Interviewer: The target is the thioredoxin domain of Arabidopsis SUPPRESSOR OF QUENCHING 1: ALVGAKSPSFTQNQGEGRVQQFVDYIADLESKQTATTVPEFPSKLDWLNTAPLQFRRDLKGKVVILDFWTYCCINCMHVLPDLEFLEKKYKDMPFTVVGVHSAKFDNEKDLDAIRNAVLRYDISHPVVNDGDMYMWRELGINSWPTFAVVSPNGKVIAQIAGEGHRKDLDDVVAAALT

The starting design is a 70-residue minibinder: DEDFLDYILGQRLDSAQDQQMFLMQQLFSHPEYFRRMSPRDYQRFLAEARRQFRDYPDDLEFKIEQLRAQ

Computed backbone of the complex, before any changes:
Amino acid sequence: ALVGAKSPSFTQNQGEGRVQQFVDYIADLESKQTATTVPEFPSKLDWLNTAPLQFRRDLKGKVVILDFWTYCCINCMHVLPDLEFLEKKYKDMPFTVVGVHSAKFDNEKDLDAIRNAVLRYDISHPVVNDGDMYMWRELGINSWPTFAVVSPNGKVIAQIAGEGHRKDLDDVVAAALT
Amino acid sequence: DEDFLDYILGQRLDSAQDQQMFLMQQLFSHPEYFRRMSPRDYQRFLAEARRQFRDYPDDLEFKIEQLRAQ
Repeated sequence: ALVGAKSPSFTQNQGEGRVQQFVDYIADLESKQTATTVPEFPSKLDWLNTAPLQFRRDLKGKVVILDFWTYCCINCMHVLPDLEFLEKKYKDMPFTVVGVHSAKFDNEKDLDAIRNAVLRYDISHPVVNDGDMYMWRELGINSWPTFAVVSPNGKVIAQIAGEGHRKDLDDVVAAALT
Repeated sequence: DEDFLDYILGQRLDSAQDQQMFLMQQLFSHPEYFRRMSPRDYQRFLAEARRQFRDYPDDLEFKIEQLRAQ
């Protein structure tokens, strides 16, 4: 059994008007400076499917889903269709998924192994090898998969663990893009 | 090698997810071993894998068969 957790800042209400509730929450959170500013990617990490990215340079003004995953995690593979759905839905919007590969076992840090998995699962979005688990620790991640949603202003607005959260991610992204 | 299979099947980790990830890591790290596994060893491995992946039985069995077919 896997734990899917909603952001502690949001209600469990899945009904009508939920996106507007997230819009209001994000605006309040950013006006009060209470959201965590996303840590910058360390400069020497390896990237797949892209040249190295920086929040302050390349991702500024975009809504970003950070997908904390490892290639030996079946639950992480089960969420790939959800990410593909979002990538297609928001393809013309300032939105990006970045896979943050966060190894459980030391041999999962190997870039060639990660590259083979990216090819195996047909992952087309950017992937960064967080081999030292820096992003993982700075954002308090503790399970696979976990999604961190980053606003266009670089603020972490939601963290959602586990599979089964396509609607939650879609609503938060829609709100952040508004 | 039965000694290696005994090692894999004997590992007990803190959580079900850790056990599942360990098995997947072994499958990807030692493709030749699993590709050439005898029918007897395959059934031993599969029995334990089914216990560890009881929530995902079709996903695991399909992936193991893909690895063995390569």

Where is the site?

Designer: It spans the target's Thr70 to Asn75, with Met77, His78, Lys104, Phe105, Asn107, Arg120, Tyr121, Trp144 and Glu163. All structures and outcomes here are a model's predictions, plausible but untested by experiment. Each step mutates the best design so far, the incumbent.

Interviewer: What does Phe22Leu do, in the binder's second helix?

Designer: The starting design has no reliable placement on the target, so Phe22 has no assignable partners. The mutation is predicted to be deleterious. The leucine variant is also unplaced, leaving no contacts to explain why.

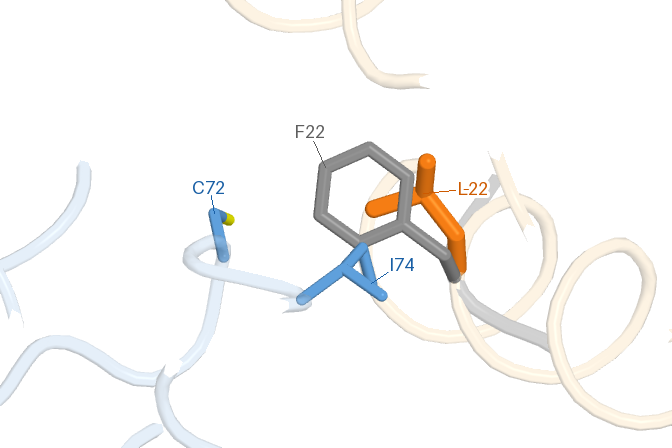
Phe22Leu near target Cys72 and Ile74, with the old binder laid onto the new pose, the old side chain gray, the new one orange and target residues blue. Throughout, dashed lines are the polar contacts of just the one model drawn; the discussion ignores those that don't recur across predictions.

Interviewer: And Phe53Leu, in the fourth helix?

Designer: Phe53's partners are likewise unknown. The modelled interface improves, and this becomes the incumbent. The binder now has a credible pose, but Leu53 makes no consistent contact with the target, so the effect may be indirect, perhaps through helix packing.

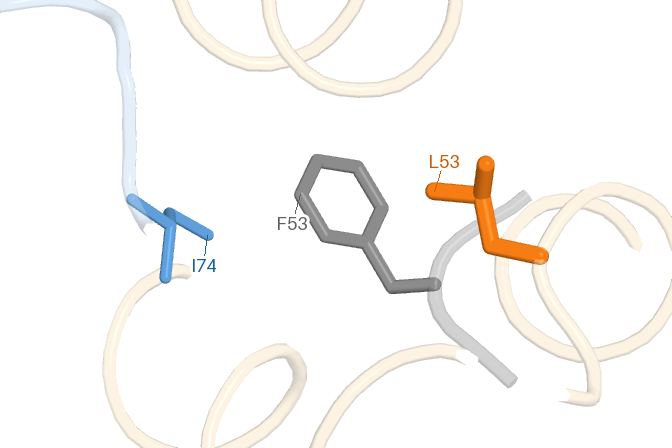
Phe53Leu with target Ile74.

Interviewer: What about Asp58Asn, in the fifth helix?

Designer: Asp58 has no regular partner on the target. Removing its charge is disfavored by the calculation, and the pose becomes uncertain. The contacts offer no explanation.

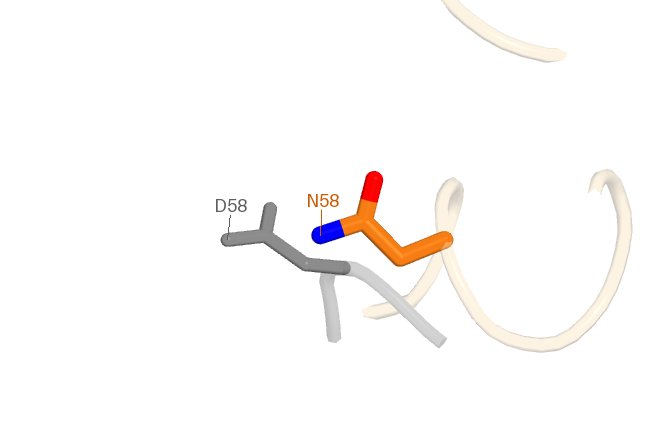
Asp58Asn, with no target residue close enough to draw.

Interviewer: How do Met21Asn, Met24Trp and Asp59Arg fare together?

Designer: In the second helix, Met21 packs against the target's Cys72, Cys73, Lys104, Phe105 and Trp144, and Met24 against Cys72 and Ile74. In the fifth, Asp59 touches and hydrogen-bonds to target His78. The trio is predicted to be strongly deleterious, with no dependable pose. A polar residue in a greasy pocket, a bulky ring and a charge reversal could each hurt, and their effects cannot be separated.

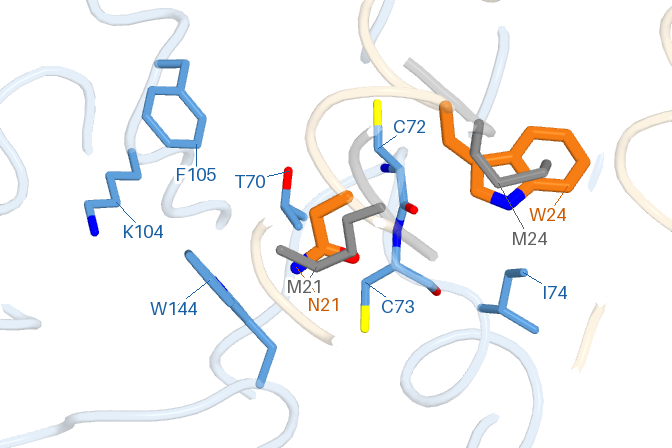
Met21Asn and Met24Trp with target Cys72, Cys73, Ile74, Phe105 and Trp144.

Interviewer: What happens with Tyr56Val?

Designer: This binder loop residue rests on target Ile74 and hydrogen-bonds to Asn75. With valine, the modelled interface deteriorates and the placement is unreliable. Valine is short and lacks a hydroxyl, so it probably cannot supply what tyrosine offers this incumbent.

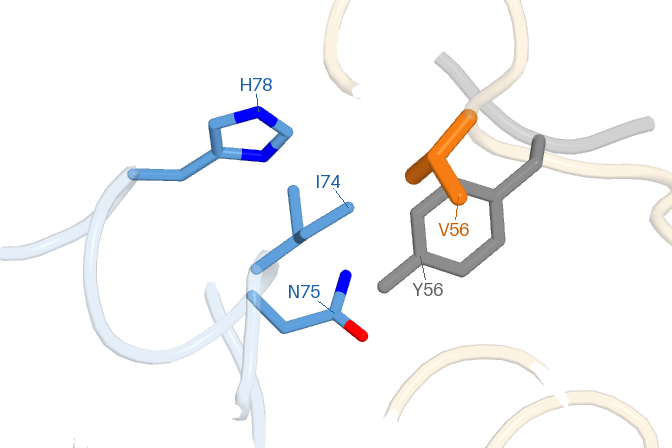
Tyr56Val with target Ile74, Asn75 and His78.

Interviewer: Suppose Asp58Asn is paired with Lys63Leu.

Designer: Asp58 has no steady partner, while Lys63, also in the fifth helix, lies against target Ile74. The pair is favored by the calculation, and both carry forward. Asn58 still makes no lasting contact, and Leu63 grazes target Arg120. Binder Asp59 gains packing with Ile74, while Gln20, Gln25 and Phe28 lose contacts with target Cys72. Since Asp58Asn alone is unfavorable, Lys63Leu seems to make the difference, perhaps by removing a charge beside a hydrophobic patch.

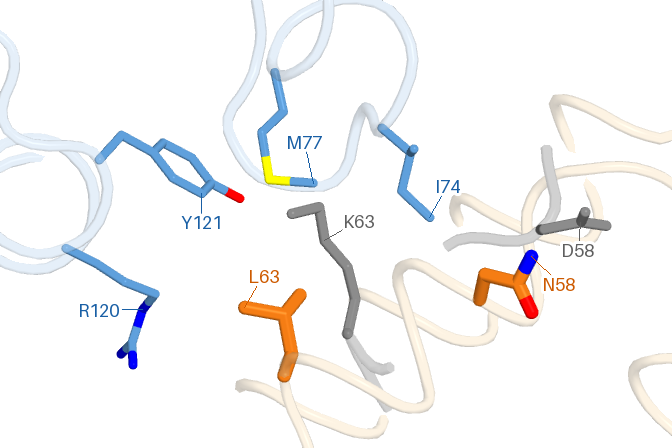
Lys63Leu and Asp58Asn with target Ile74, Met77, Arg120 and Tyr121.

Interviewer: What of Met21Leu with Tyr56Trp?

Designer: Met21 nestles among the target's Cys73, Lys104, Phe105 and Trp144. Tyr56 touches Ile74 and Asn75, hydrogen-bonding to the latter. The modelled interface deteriorates sharply, and no trustworthy pose remains. Branched leucine may fit less well than flexible methionine, or tryptophan may crowd the loop; either could be responsible.

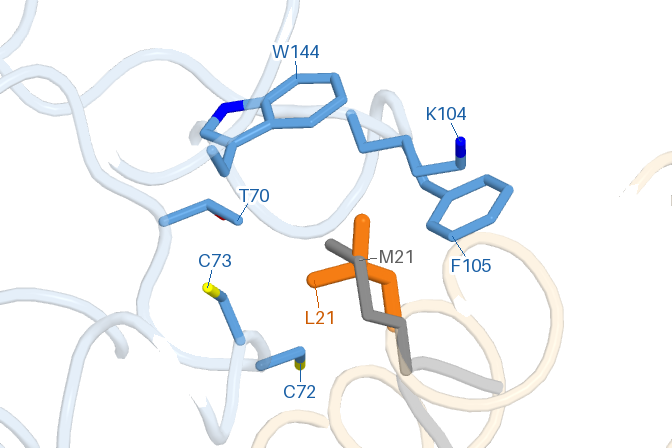
Met21Leu with target Cys73, Lys104, Phe105 and Trp144.

Interviewer: And Gln17Gly with Phe22Tyr, both in the second helix?

Designer: Gln17 hydrogen-bonds to target Asn75 and the backbone of Trp144, whereas Phe22 only brushes Phe105. This combination is heavily disfavored, and the model cannot place the binder with confidence. Glycine cannot make those side-chain bonds and tends to destabilize helices, though the tyrosine may contribute too.

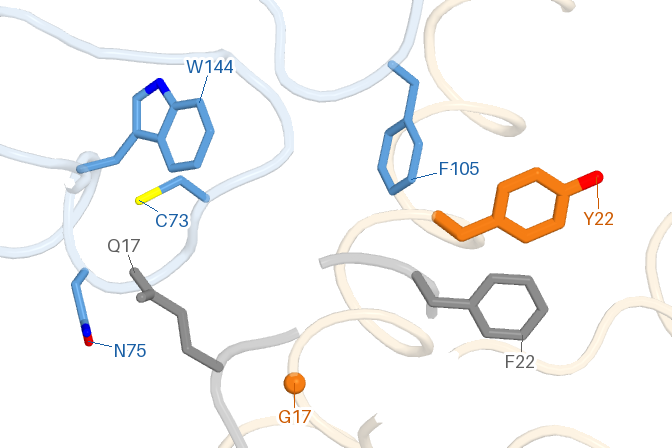
Gln17Gly and Phe22Tyr with target Cys73, Asn75, Phe105 and Trp144.

Interviewer: What if Phe22Tyr accompanies Tyr56Arg?

Designer: Phe22 has that light touch on target Phe105, and Tyr56 has its packing and hydrogen bond around Ile74 and Asn75. The pair is predicted to be very deleterious, again without a settled pose. Arginine may be a poor neighbor for Ile74. However, both variants containing Tyr22 do badly, so the added hydroxyl is also a suspect.

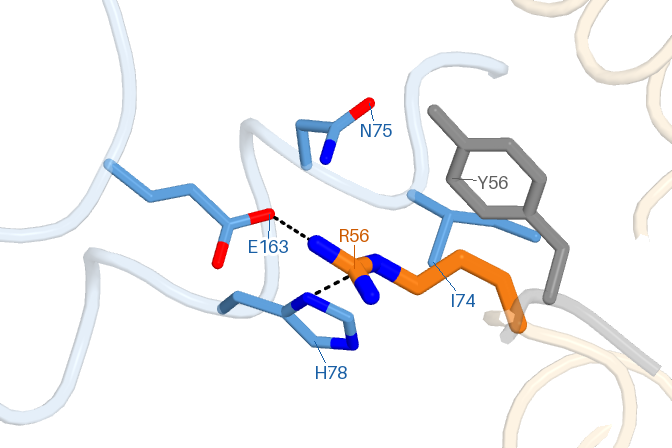
Tyr56Arg with target Ile74, Asn75, His78 and Glu163.

Interviewer: How does Phe28His fare?

Designer: Phe28, in the second helix, packs against the target's Tyr71 and Arg120. The calculation strongly disfavors histidine, and the pose loses its definition. A smaller, more polar ring probably covers the tyrosine and arginine side chains less well.

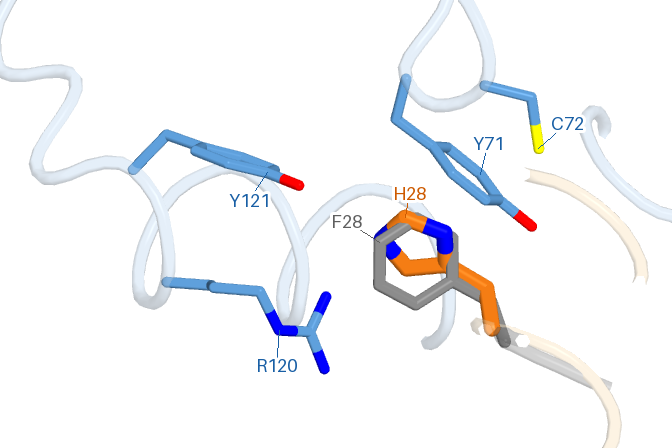
Phe28His with target Tyr71, Cys72, Arg120 and Tyr121.

Interviewer: Take Asp18Leu, Gln25His and Ser29Pro together.

Designer: All lie in the second helix. Asp18 forms a salt bridge with target Lys104, Gln25 leans on Phe105, and both Gln25 and Ser29 hydrogen-bond to Asn107. The modelled interface deteriorates greatly, with no convincing placement. Leucine cannot form the salt bridge, histidine changes the bonding geometry, and proline can break a helix, but their shares are unknown.

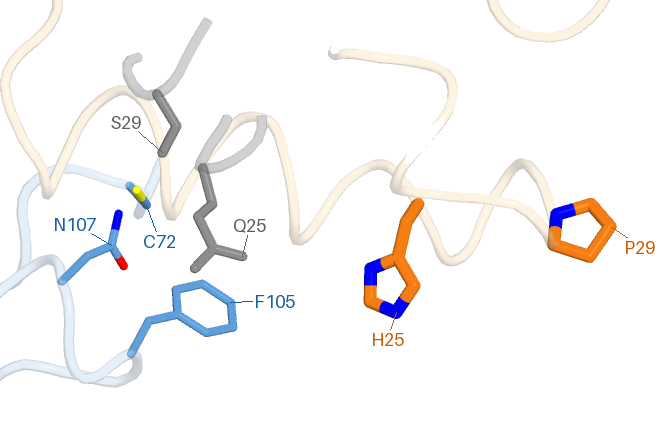
Gln25His and Ser29Pro, laid onto the earlier design's pose, with target Cys72, Phe105 and Asn107.

Interviewer: What about Gln66Ile, in the fifth helix?

Designer: Gln66 has no persistent contact with the target. Isoleucine is predicted to be beneficial and joins the incumbent. It lightly touches target Arg120 and Tyr121, possibly extending the nonpolar face. Elsewhere, binder Asp18 gains packing with Lys104, Gln20 a hydrogen bond to Asn75, and Gln25 packing with Cys72. Tyr56 loses its contacts with Ile74 and Asn75, so these appear dispensable here. The gain may reflect a small resettling of the whole binder.

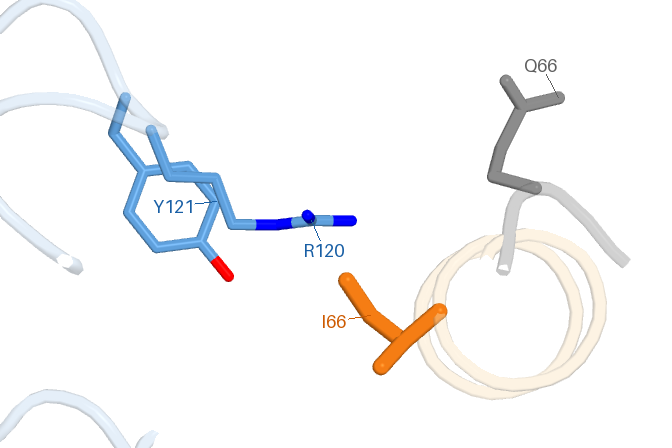
Gln66Ile with target Arg120 and Tyr121, the old binder laid onto the new pose.

Interviewer: And Phe62Trp, in the same helix?

Designer: Phe62 sits against the target's Ile74, Met77 and Tyr121. The larger ring is disfavored by the calculation. Trp62 keeps all three partners and adds His78, so the contacts alone do not explain the result. It may simply fit this space more awkwardly.

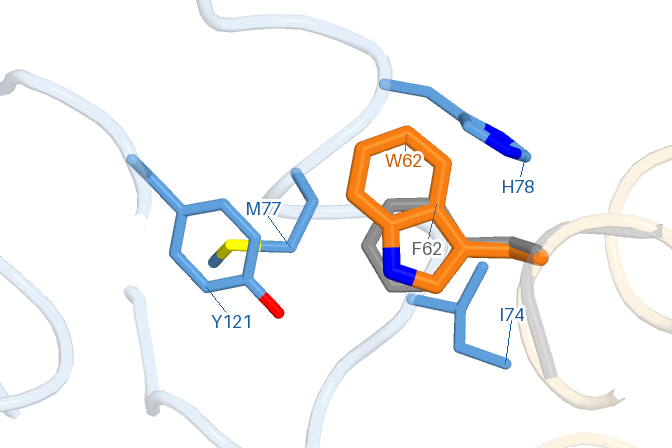
Phe62Trp with target Ile74, Met77, His78 and Tyr121.

Interviewer: What does Gln25Val do?

Designer: Gln25 now packs against target Cys72, Phe105 and Asn107, and hydrogen-bonds to Asn107. Valine is predicted to be severely deleterious, leaving the pose in doubt. It lacks glutamine's reach and amide, and it suits helices less well, any of which could explain the loss.

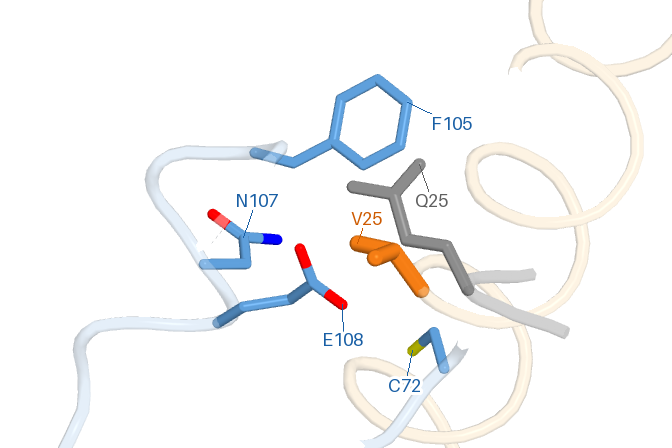
Gln25Val with target Cys72, Phe105, Asn107 and Glu108.

Interviewer: How about Asp1Ser, Ala16His and Leu53Phe?

Designer: These sit at the binder's N-terminus and in its second and fourth helices, and none of the old residues consistently touches the target. The modelled interface improves, and all three are kept. Ser1 and His16 make no steady contact, while the restored Phe53 just reaches target Ile74. That explains little, and no single mutation can be credited. The earlier advantage of Leu53 may depend on the surrounding sequence.

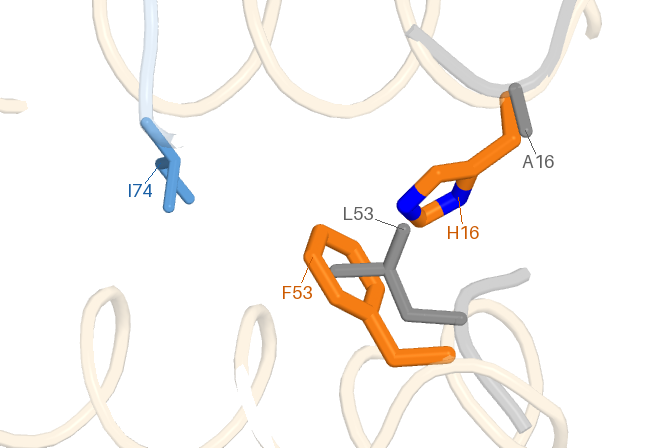
Leu53Phe and Ala16His with target Ile74.

Interviewer: And Phe28Leu with Phe62Gly?

Designer: Phe28 covers target Tyr71 and Arg120, and Phe62 covers Ile74, Met77 and Tyr121. The calculation disfavors the pair by a wide margin. Leu28 retains only Arg120, and Gly62 has no stable contact. Binder Gln17 loses both hydrogen bonds, and Gln20 loses its bond to the Ile74 backbone. New packing by Phe22 on target Phe105, Gln25 on Glu108 and Phe53 on Ile74 does not compensate. Removing both rings probably lets the binder shift.

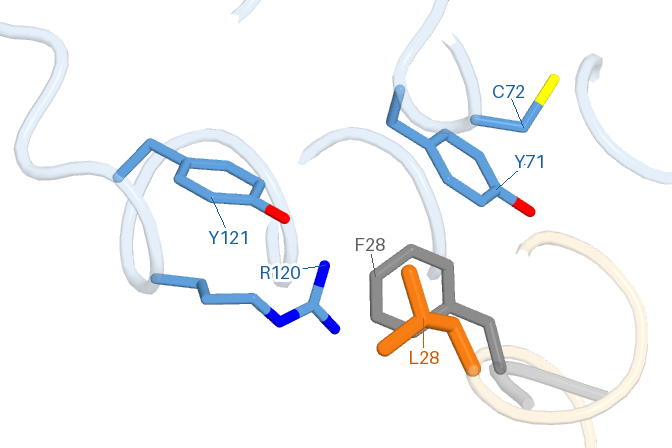
Phe28Leu with target Tyr71, Cys72, Arg120 and Tyr121.

Interviewer: Which design is best overall?

Designer: The one carrying Asp1Ser, Ala16His, Asp58Asn, Lys63Leu and Gln66Ile, with Phe53 as it began. It is far more favored than the start, and its predicted interface is confident: SEDFLDYILGQRLDSHQDQQMFLMQQLFSHPEYFRRMSPRDYQRFLAEARRQFRDYPNDLEFLIEILRAQ

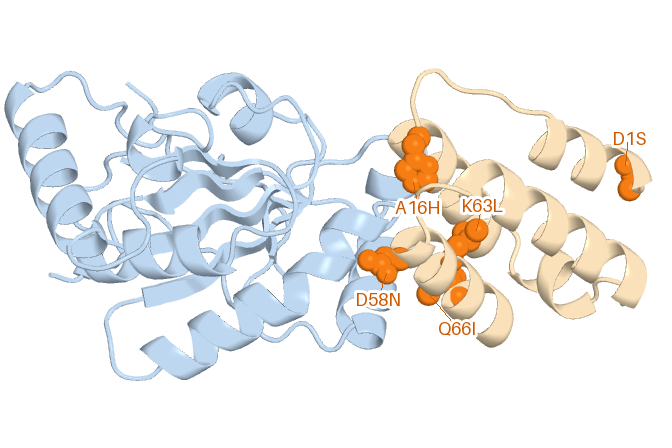
The final complex, with the target pale blue, the binder pale orange and side chains that differ from the start as orange spheres.

Interviewer: So what does this target want from a binder?

Designer: The predictions favor a second helix that combines nonpolar packing with precise polar contacts. Flexible Met21 fits among the target's Cys73, Lys104, Phe105 and Trp144, Met24 covers Cys72 and Ile74, and aromatic Phe28 meets Tyr71 and Arg120. Around them, Gln17 bonds to Asn75 and the Trp144 backbone, Gln20 to Asn75 and the Ile74 backbone, and Gln25 and Ser29 to Asn107, while acidic Asp18 pairs with Lys104. The individual evidence is clearest for Phe28 and Gln25.

In the fifth helix, they favor Phe62 against target Ile74, Met77 and Tyr121, with nonpolar residues at binder positions 63 and 66. Asp59 also touches Ile74, although its charge lies close to the like charge of target Glu163.

They disfavor a more polar ring at 28, a larger one at 62, losing both rings, and a short branched residue at 25. Replacing the methionines or the other polar anchors also looks risky, though that evidence comes only from combined mutations. The favored route keeps these central contacts and adjusts the edges.